# Designing a minibinder for a Clostridium UPF0033 protein

How does a small helical protein hold a surface that mixes oily side chains, acidic groups and exposed backbone? Covering the oily parts is favorable, but burying a polar group costs energy unless it finds a partner. This site on a UPF0033 domain-containing protein from Clostridium poses that problem across helices, strands and loops.

Target sequence: MKEIDCRGLSFPKTIRMVKKYFNSIGEGEATVIIEKQADNSNIANLAMNLGYHVDVEENDENIHIFIEKRGCLEAIDETVFSVLITSDKFGSGDSKLGKILLNDYLNALSDAIKLPKNIIFLNEGVKVFQEIPDSTSWLENIKLLSQEGVNILVHDKSLEYYKLEISNNFSEIIDMSDIVDIINESNNLIKL

Starting binder, 90 residues: SEREELLRLAERIKERMFELIEEKKKKNGGFDEKEAEEKLRELFIRFYRKIKNARNDAIARMWFYRFLMLSAGLVGYDVVQAFRVLREVQ

Predicted starting complex, target first:
């Protein structure tokens, strides 16, 4: 059994090591070892979203993530894409329809076989995090995506401009330097 | 077949998650049991169909794990706890 010891490593480094190994083989298995305090959901979700066999066990002070790639996985593409949301409306045109369509997109995306690695909210797009009495289901769909392993990332200066704060526990606030890095690392970027 | 096993496990996970929702209500009076149960029923119907109709076993397995994680999330479980549930129902 191959062991990929990722204790003490950052999440990005861990992901790179795991992806490097499984991309180098057509089939096989490995156990990823991480510390109990580490966020283990992203590694397991990566493998689960690719349709690999997964098991997760806790022992002593470590978490062991068993992953098995079973031959030709023709159905699920491993290429990384990210979604950049710069408006609270999908497209130009009627504003009410555009907001409905953005919610429909997020809902449909949560049902997709292939999920983005990152969804980045920038500019007017950060307004979907606004808590107002006239509710929308955007946050419910974003939470679903986060639960499915998608990184929910929100631009700090855009939040400041619109005087918004993030009160949920499934979003991460990032700066423009982080956004550039994510865009440059993505195989594909889909801008809304 | 693996497909039949995944469908059987999804049913068992649903049953176990109803129990866990009830247990959480007893410990936390602020927990909305009715909402969680409604979401669990919706998730089960949707994902059971996706697992059954998937065009191959890898996609079926992916849908199964998505159901596991989303249903466990209804009670605030992380991935370790979710897989503990899976082992309990096997």
């Amino acid at each position: 059994m191959k062991e990929i010891d990722c204790r003490g490593l950052s999440f990005p480094k861990t992901i790179r090591m795991v992806k490097k190994y499984f991309n180098s083989i057509g089939e096989g298995e490995a156990t990823v070892i991480i510390e109990k305090q580490a966020d283990n959901s992203n590694i397991a979700n990566l493998a689960m979203n690719l349709g690999y066999h997964v098991d997760v066990e806790e022992n002593d002070e470590n978490i062991h993530i068993f992953i098995e790639k079973r031959g030709c996985l023709e159905a699920i593409d491993e290429t990384v894409f990210s979604v950049l949301i710069t408006s609270d409306k999908f497209g130009s045109g009627d504003s009410k329809l555009g907001k409905i369509l953005l919610n429909d997109y997020l809902n449909a995306l949560s049902d997709a076989i292939k999920l983005p690695k990152n969804i980045i909210f920038l500019n007017e797009g950060v307004k979907v995090f606004q808590e107002i009495p006239d509710s929308t289901s955007w946050l419910e769909n974003i939470k679903l995506l986060s639960q499915e392993g998608v990184n929910i990332l929100v631009h700090d200066k855009s939040l400041e401009y619109y005087k918004l704060e993030i009160s949920n526990n499934f979003s991460e606030i990032i700066d423009m330097s982080d956004i550039v890095d994510i865009i440059n690392e993505s195989n594909n970027l889909i801008k809304l | 077949s693996e497909r039949e096993e995944l469908l059987r496990l999804a049913e068992r996970i649903k049953e176990r998650m109803f129990e866990l929702i009830e247990e959480k209500k007893k410990k936390n009076g602020g927990f909305d049991e009715k909402e969680a149960e409604e979401k669990l029923r919706e998730l089960f119907i949707r994902f059971y169909r996706k697992i059954k109709n998937a065009r191959n076993d890898a996609i079926a397995r992916m849908w199964f794990y998505r159901f596991l994680m989303l249903s466990a999330g209804l009670v605030g479980y992380d991935v370790v706890q979710a897989f503990r549930v899976l082992r309990e129902v096997q």

Every effect below comes from comparing computer-predicted interfaces, so neither the structures nor the outcomes are measurements. Replacements always refer to the binder, and each design builds on the current lead, initially the starting sequence.

## Helices 2 and 3 beside the target's loops

What does K50R+A58S do? The pair is predicted to be very harmful. In helix 2, K50 only grazes target D111, whereas arginine forms a salt bridge with target D178. Position 58 in helix 3 stays marginal, and the binder's W63 and R66 lose packing on target D111 and E148, respectively. The new bridge may come at the cost of the original seating.

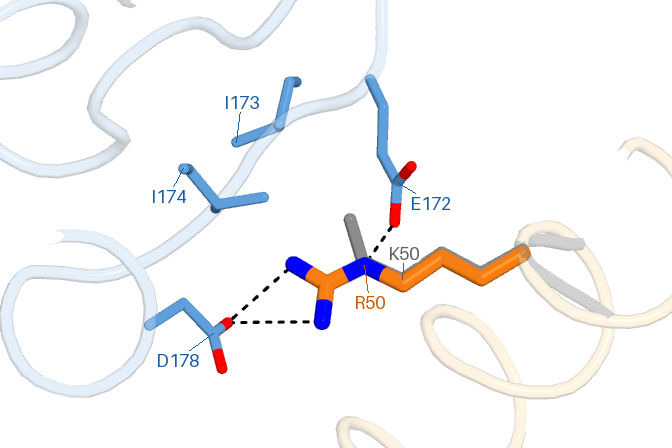
K50R near target I174 and D178, with the old binder overlaid on the new pose: old side chain gray, new one orange, target residues blue. Here and below, any dashes link polar atoms that lie close in one sampled model; the description keeps to bonds found in a majority of the models.

What about F47K+M62V? This design is predicted to be helpful and becomes the current lead. F47 in helix 2 has no stable partner, but lysine pairs with target D111, plausibly a better match for an acidic neighbor. The smaller V62 in helix 3 keeps target N49 and I113 while releasing I76. The binder's R66 also gains a hydrogen bond to target N49. Neither replacement can take sole credit.

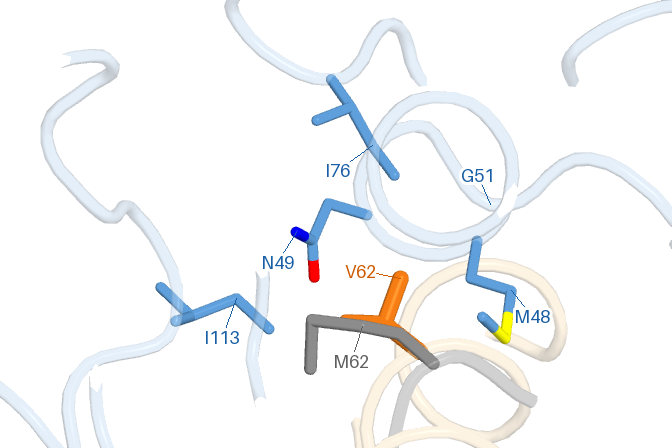
M62V beside target N49, I76 and I113.

## The central face of helix 3

How does N56H+Y65T+L70K+V79Y fare? The prediction is that it is very harmful. Loop residue 56 loses its hydrogen bond to target E74, and T65 keeps target M48 but gives up the tyrosine's packing and backbone hydrogen bond at V54. K70 trades target E148 for a bridge to D111, which the binder's R46 loses. Broader packing by Y79 in helix 4 apparently cannot compensate.

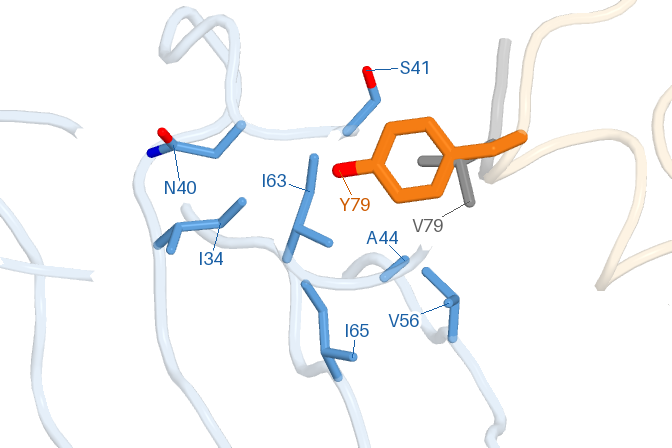
V79Y among target S41, A44 and V56.

And E2Q+N56F+Y65I+R66I? Very harmful, the model predicts, with no reliable placement for the binder. In the lead, R66 hydrogen-bonds to target N49 and the backbone of A112 and I113, while Y65 bonds to the V54 backbone. Isoleucine side chains cannot do either job, a likely cause, although the other replacements may contribute.

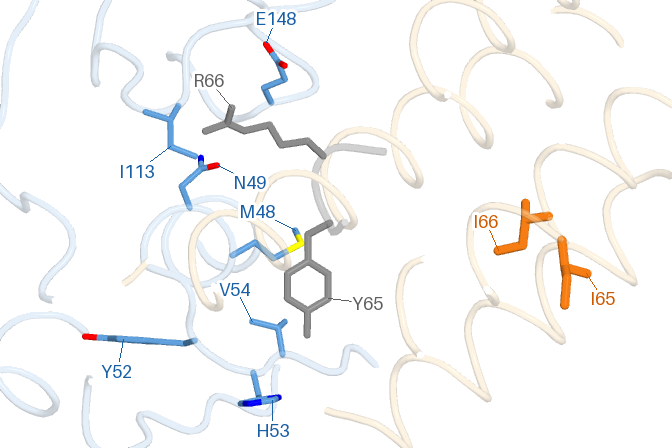
R66I and Y65I overlaid on the earlier pose, near target M48, N49, V54 and I113.

What happens with K47A+R61Y? These replacements are predicted to be harmful. Alanine gives up the bridge to target D111. Y61 still rests on target H53 but lacks the arginine's hydrogen bonds to H53 and the G51 backbone, suggesting that packing is only part of this position's job.

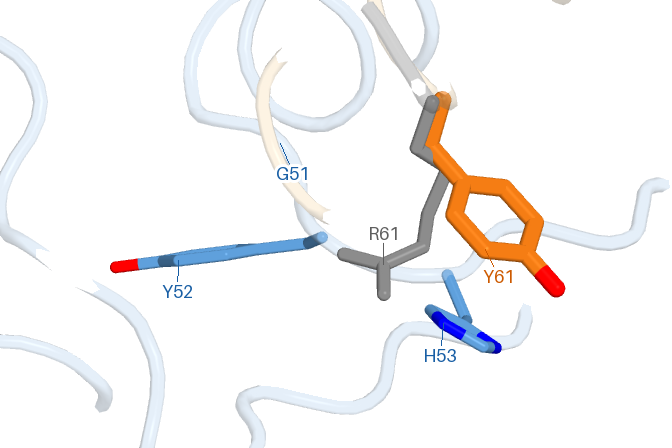
R61Y beside target G51, Y52 and H53.

Where does K47A+R55S+Y65W+V80T land? It is predicted to be harmful. Position 47 loses its bridge to target D111, and loop residue 55 its bridge to target E74. W65 keeps target M48 and V54, adds H53 and shifts its backbone hydrogen bond from V54 to Y52. In helix 4, T80 swaps packing on target I63 for a bond to N40. The lost charge pairs may matter more than the larger ring.

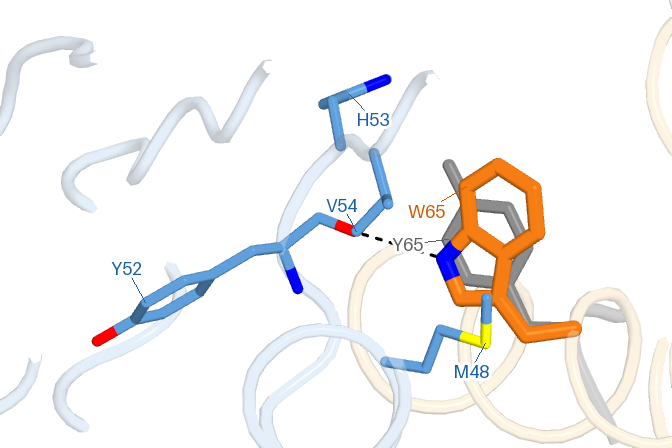
Y65W beside target M48, Y52, H53 and V54.

What comes of R66K+M69L+L70A+V79M? The predicted effect is harmful. Lysine preserves the charge at 66 but only packs against target I113, without the hydrogen bonds of arginine's branched tip. L69 retains target M48, A70 leaves target E148, and M79 covers more surface. Positive charge alone seems insufficient at 66.

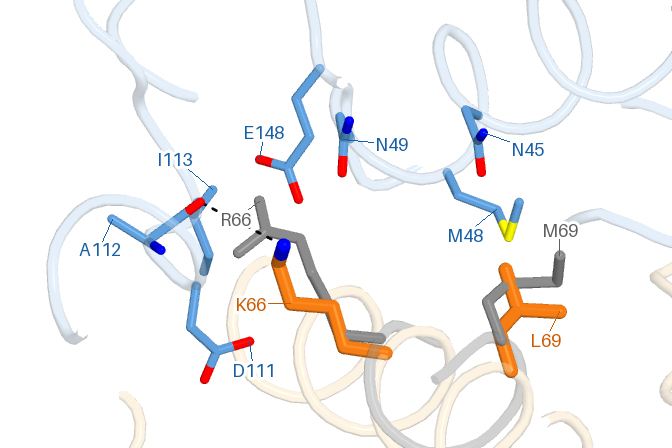
R66K and M69L near target M48, N49, I113 and E148.

## Across the target's helices and strand

What is the effect of E35K+K39F+N56S+L70G? The set is predicted to be helpful, and it becomes the current lead. Helix 2 positions 35 and 39 previously had no stable partners. Now K35 bridges to target E140, and F39 lies against target E140 and L144. S56 drops the bond to target E74, and G70 gives up leucine's packing on target E148.

Meanwhile, the binder's L43 reaches target L144, and its K47 adds target E148 and the S110 backbone. Removing bulk at 70 may let helix 2 settle closer, though no design tests that alone.

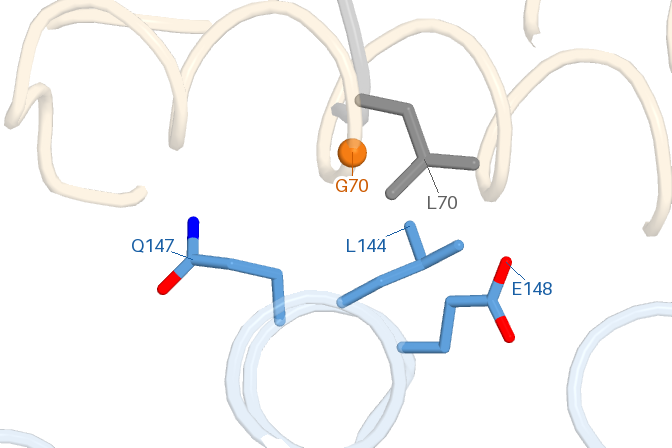
L70G near target L144, Q147 and E148.

How about F39L+Y65F? The model predicts this pair to be harmful. L39 keeps target E140 but loses L144. F65 still packs on target M48 and V54, yet has no hydroxyl to bond with the V54 backbone. Both changes look conservative, but each removes a specific interaction.

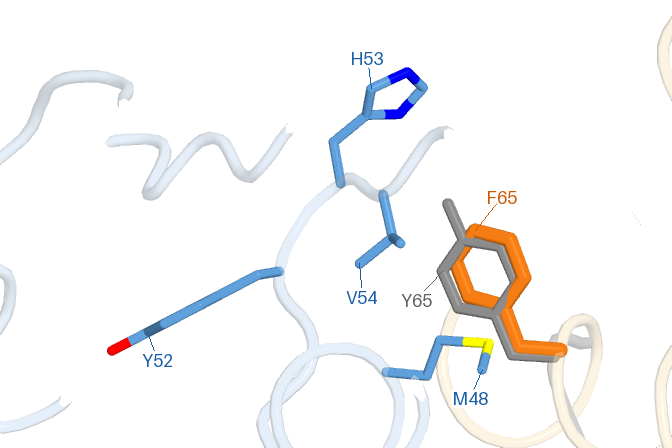
Y65F beside target M48 and V54.

What follows from R61S+W63Y+G70Q+F83Q? This combination is predicted to be very harmful, leaving the binder's position uncertain. It removes the arginine that bonds to target G51 and H53, shrinks the ring covering target D111 through I113, and adds bulk at 70. It also puts a polar amide where F83, in helix 4, covers target M48 and V54 through V56. Any of these could contribute.

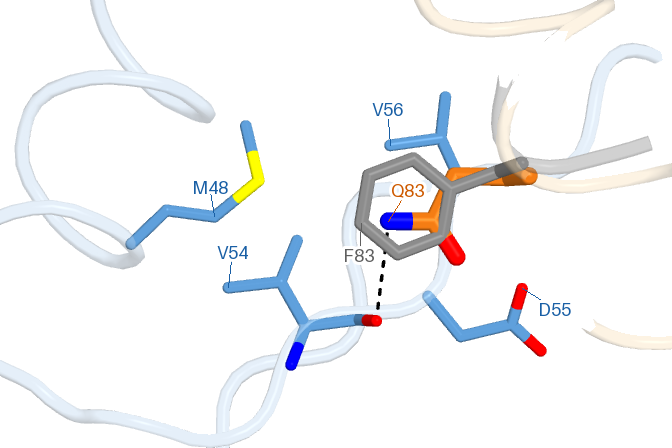
F83Q near target M48, V54, D55 and V56.

What does K35M+R87L change? It is predicted to be very harmful. M35 loses target E140, while L87 in helix 4 loses both the bridge to target D55 and the hydrogen bond to the V56 backbone. Neither oily side chain finds a stable partner, which suggests that these acidic spots favor positive charge.

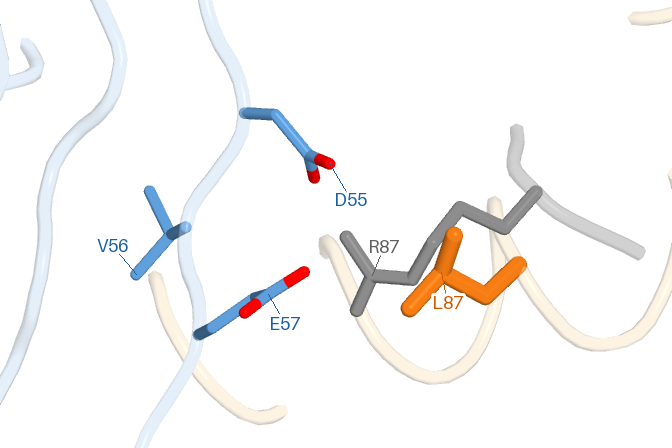
R87L beside target D55, V56 and E57.

And what of K35L+R46Y+R66N+Y77Q? A very harmful effect is predicted, and no dependable complex emerges. The replacements remove the charges that pair with target E140 and D111, and asparagine is probably too short for R66's bonding network. Loop residue Y77 only brushes target Q147 in the lead, making it a less likely cause.

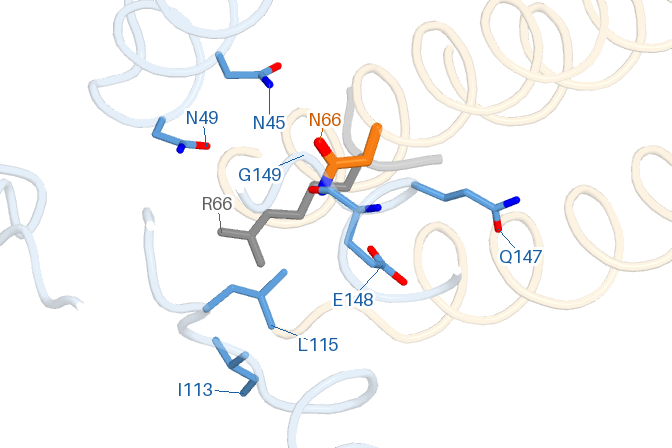
R66N near target N49, I113, L115 and E148.

How does K35E+G70T turn out? The pair is predicted to be very harmful. Glutamate at 35 loses target E140, as expected for like charges, and T70 merely skims target E148. The binder's F39 and L43 both leave target L144, consistent with helix 2 sitting less snugly.

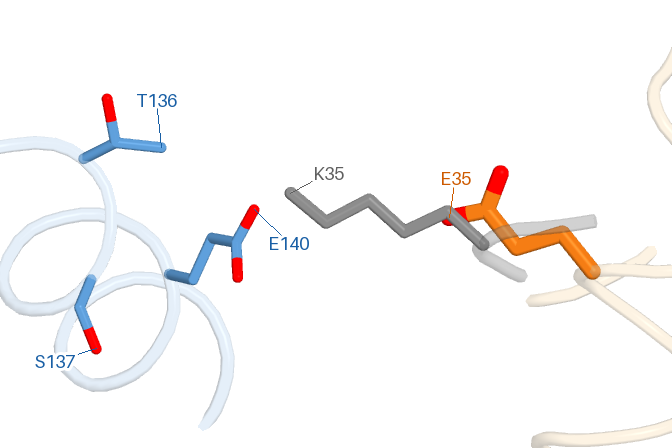
K35E near target T136, S137 and E140.

## Around target M48 and H53

What does E2K+F83L bring? It is predicted to be very harmful. In helix 1, E2 hydrogen-bonds to target H53, whereas lysine loses that bond and sits near the positive target R70. L83 keeps target M48, D55 and V56 but misses V54. Repulsion and reduced coverage are both plausible causes.

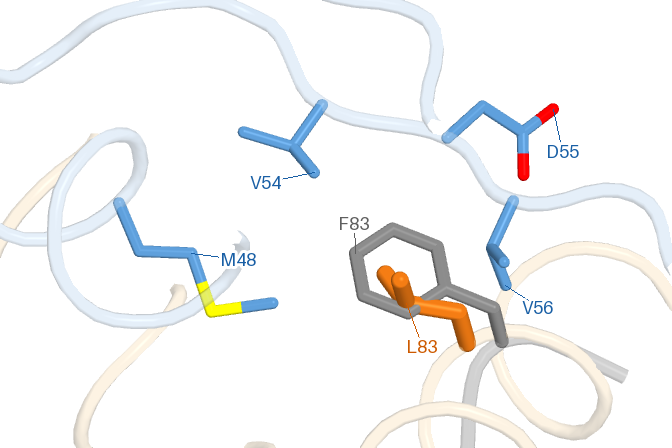
F83L beside target M48, V54, D55 and V56.

How does the binder respond to K35Y+M69F? These replacements are predicted to be very harmful. Y35 gives up target E140 and only grazes T136. F69 keeps target M48 and adds N45, but its backbone no longer bonds to Q147. The binder's F83 also loses target M48, so the new ring may disturb neighboring packing.

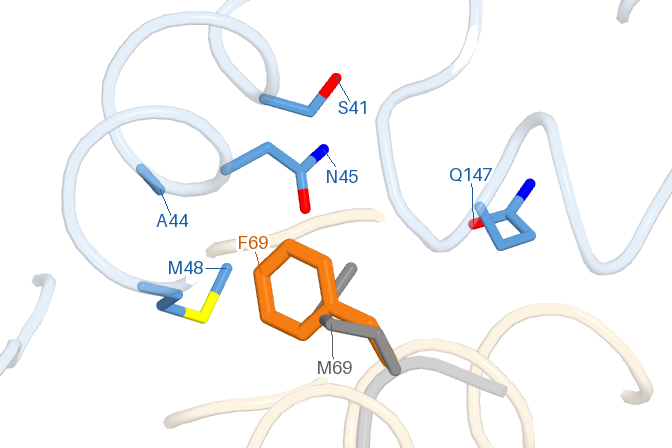
M69F near target N45, M48 and Q147.

What about R46N+Y65V+R66N+V79K? Very harmful is the prediction, with no trustworthy binding position. The shorter side chains at 46, 65 and 66 probably cannot maintain the bonds to target D111, V54 and the A112 and I113 backbone. Lysine also introduces charge where V79 nestles against target N40, S41 and V56.

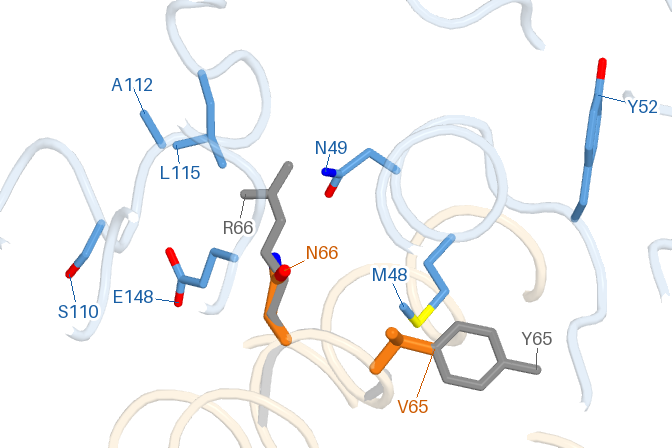
R66N and Y65V overlaid on the earlier pose, near target M48, N49, A112 and E148.

What results from K50R+R61P? This design is predicted to be harmful. R50 keeps the hydrogen bond to target D111's backbone but loses the lysine's packing there. P61 still touches target H53, without the bonds to G51 and H53. Proline may also strain helix 3.

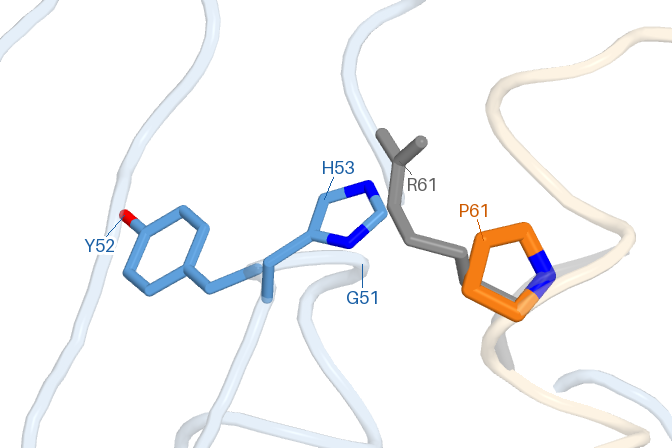
R61P beside target G51, Y52 and H53.

## What the target favors

The best design carries F47K+M62V and E35K+K39F+N56S+L70G. Its interface is modelled with confidence and predicted to be far better than the starting one.

Final sequence: SEREELLRLAERIKERMFELIEEKKKKNGGFDEKKAEEFLRELFIRKYRKIKNARSDAIARVWFYRFLMGSAGLVGYDVVQAFRVLREVQ

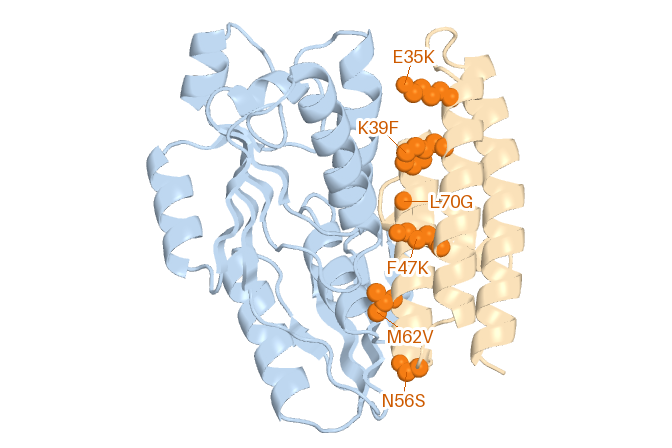
The final complex, with the target pale blue, the binder pale orange and side chains that differ from the start shown as orange spheres.

Because every design changes several residues, the lessons for individual positions are inferences. The predictions favor positive side chains facing the target's acids: binder K35 at E140, R46 and K47 at D111, R55 at E74, and R87 at D55. They also favor side chains that combine packing with hydrogen bonds to the target's backbone, particularly the binder's K50, R61, Y65 and R66.

Between these anchors, the favored binder places F39 and L43 on target L144, V62 and W63 on target I113, and M69 and F83 on target M48. It keeps compact valines at 79 and 80 and glycine at 70.

The predictions argue against neutralizing or reversing the paired charges, shortening R66, shrinking the rings at 39, 65 and 83, or placing a positive charge at binder position 2 near target R70. Extra packing does not appear to repay the loss of well-placed polar bonds.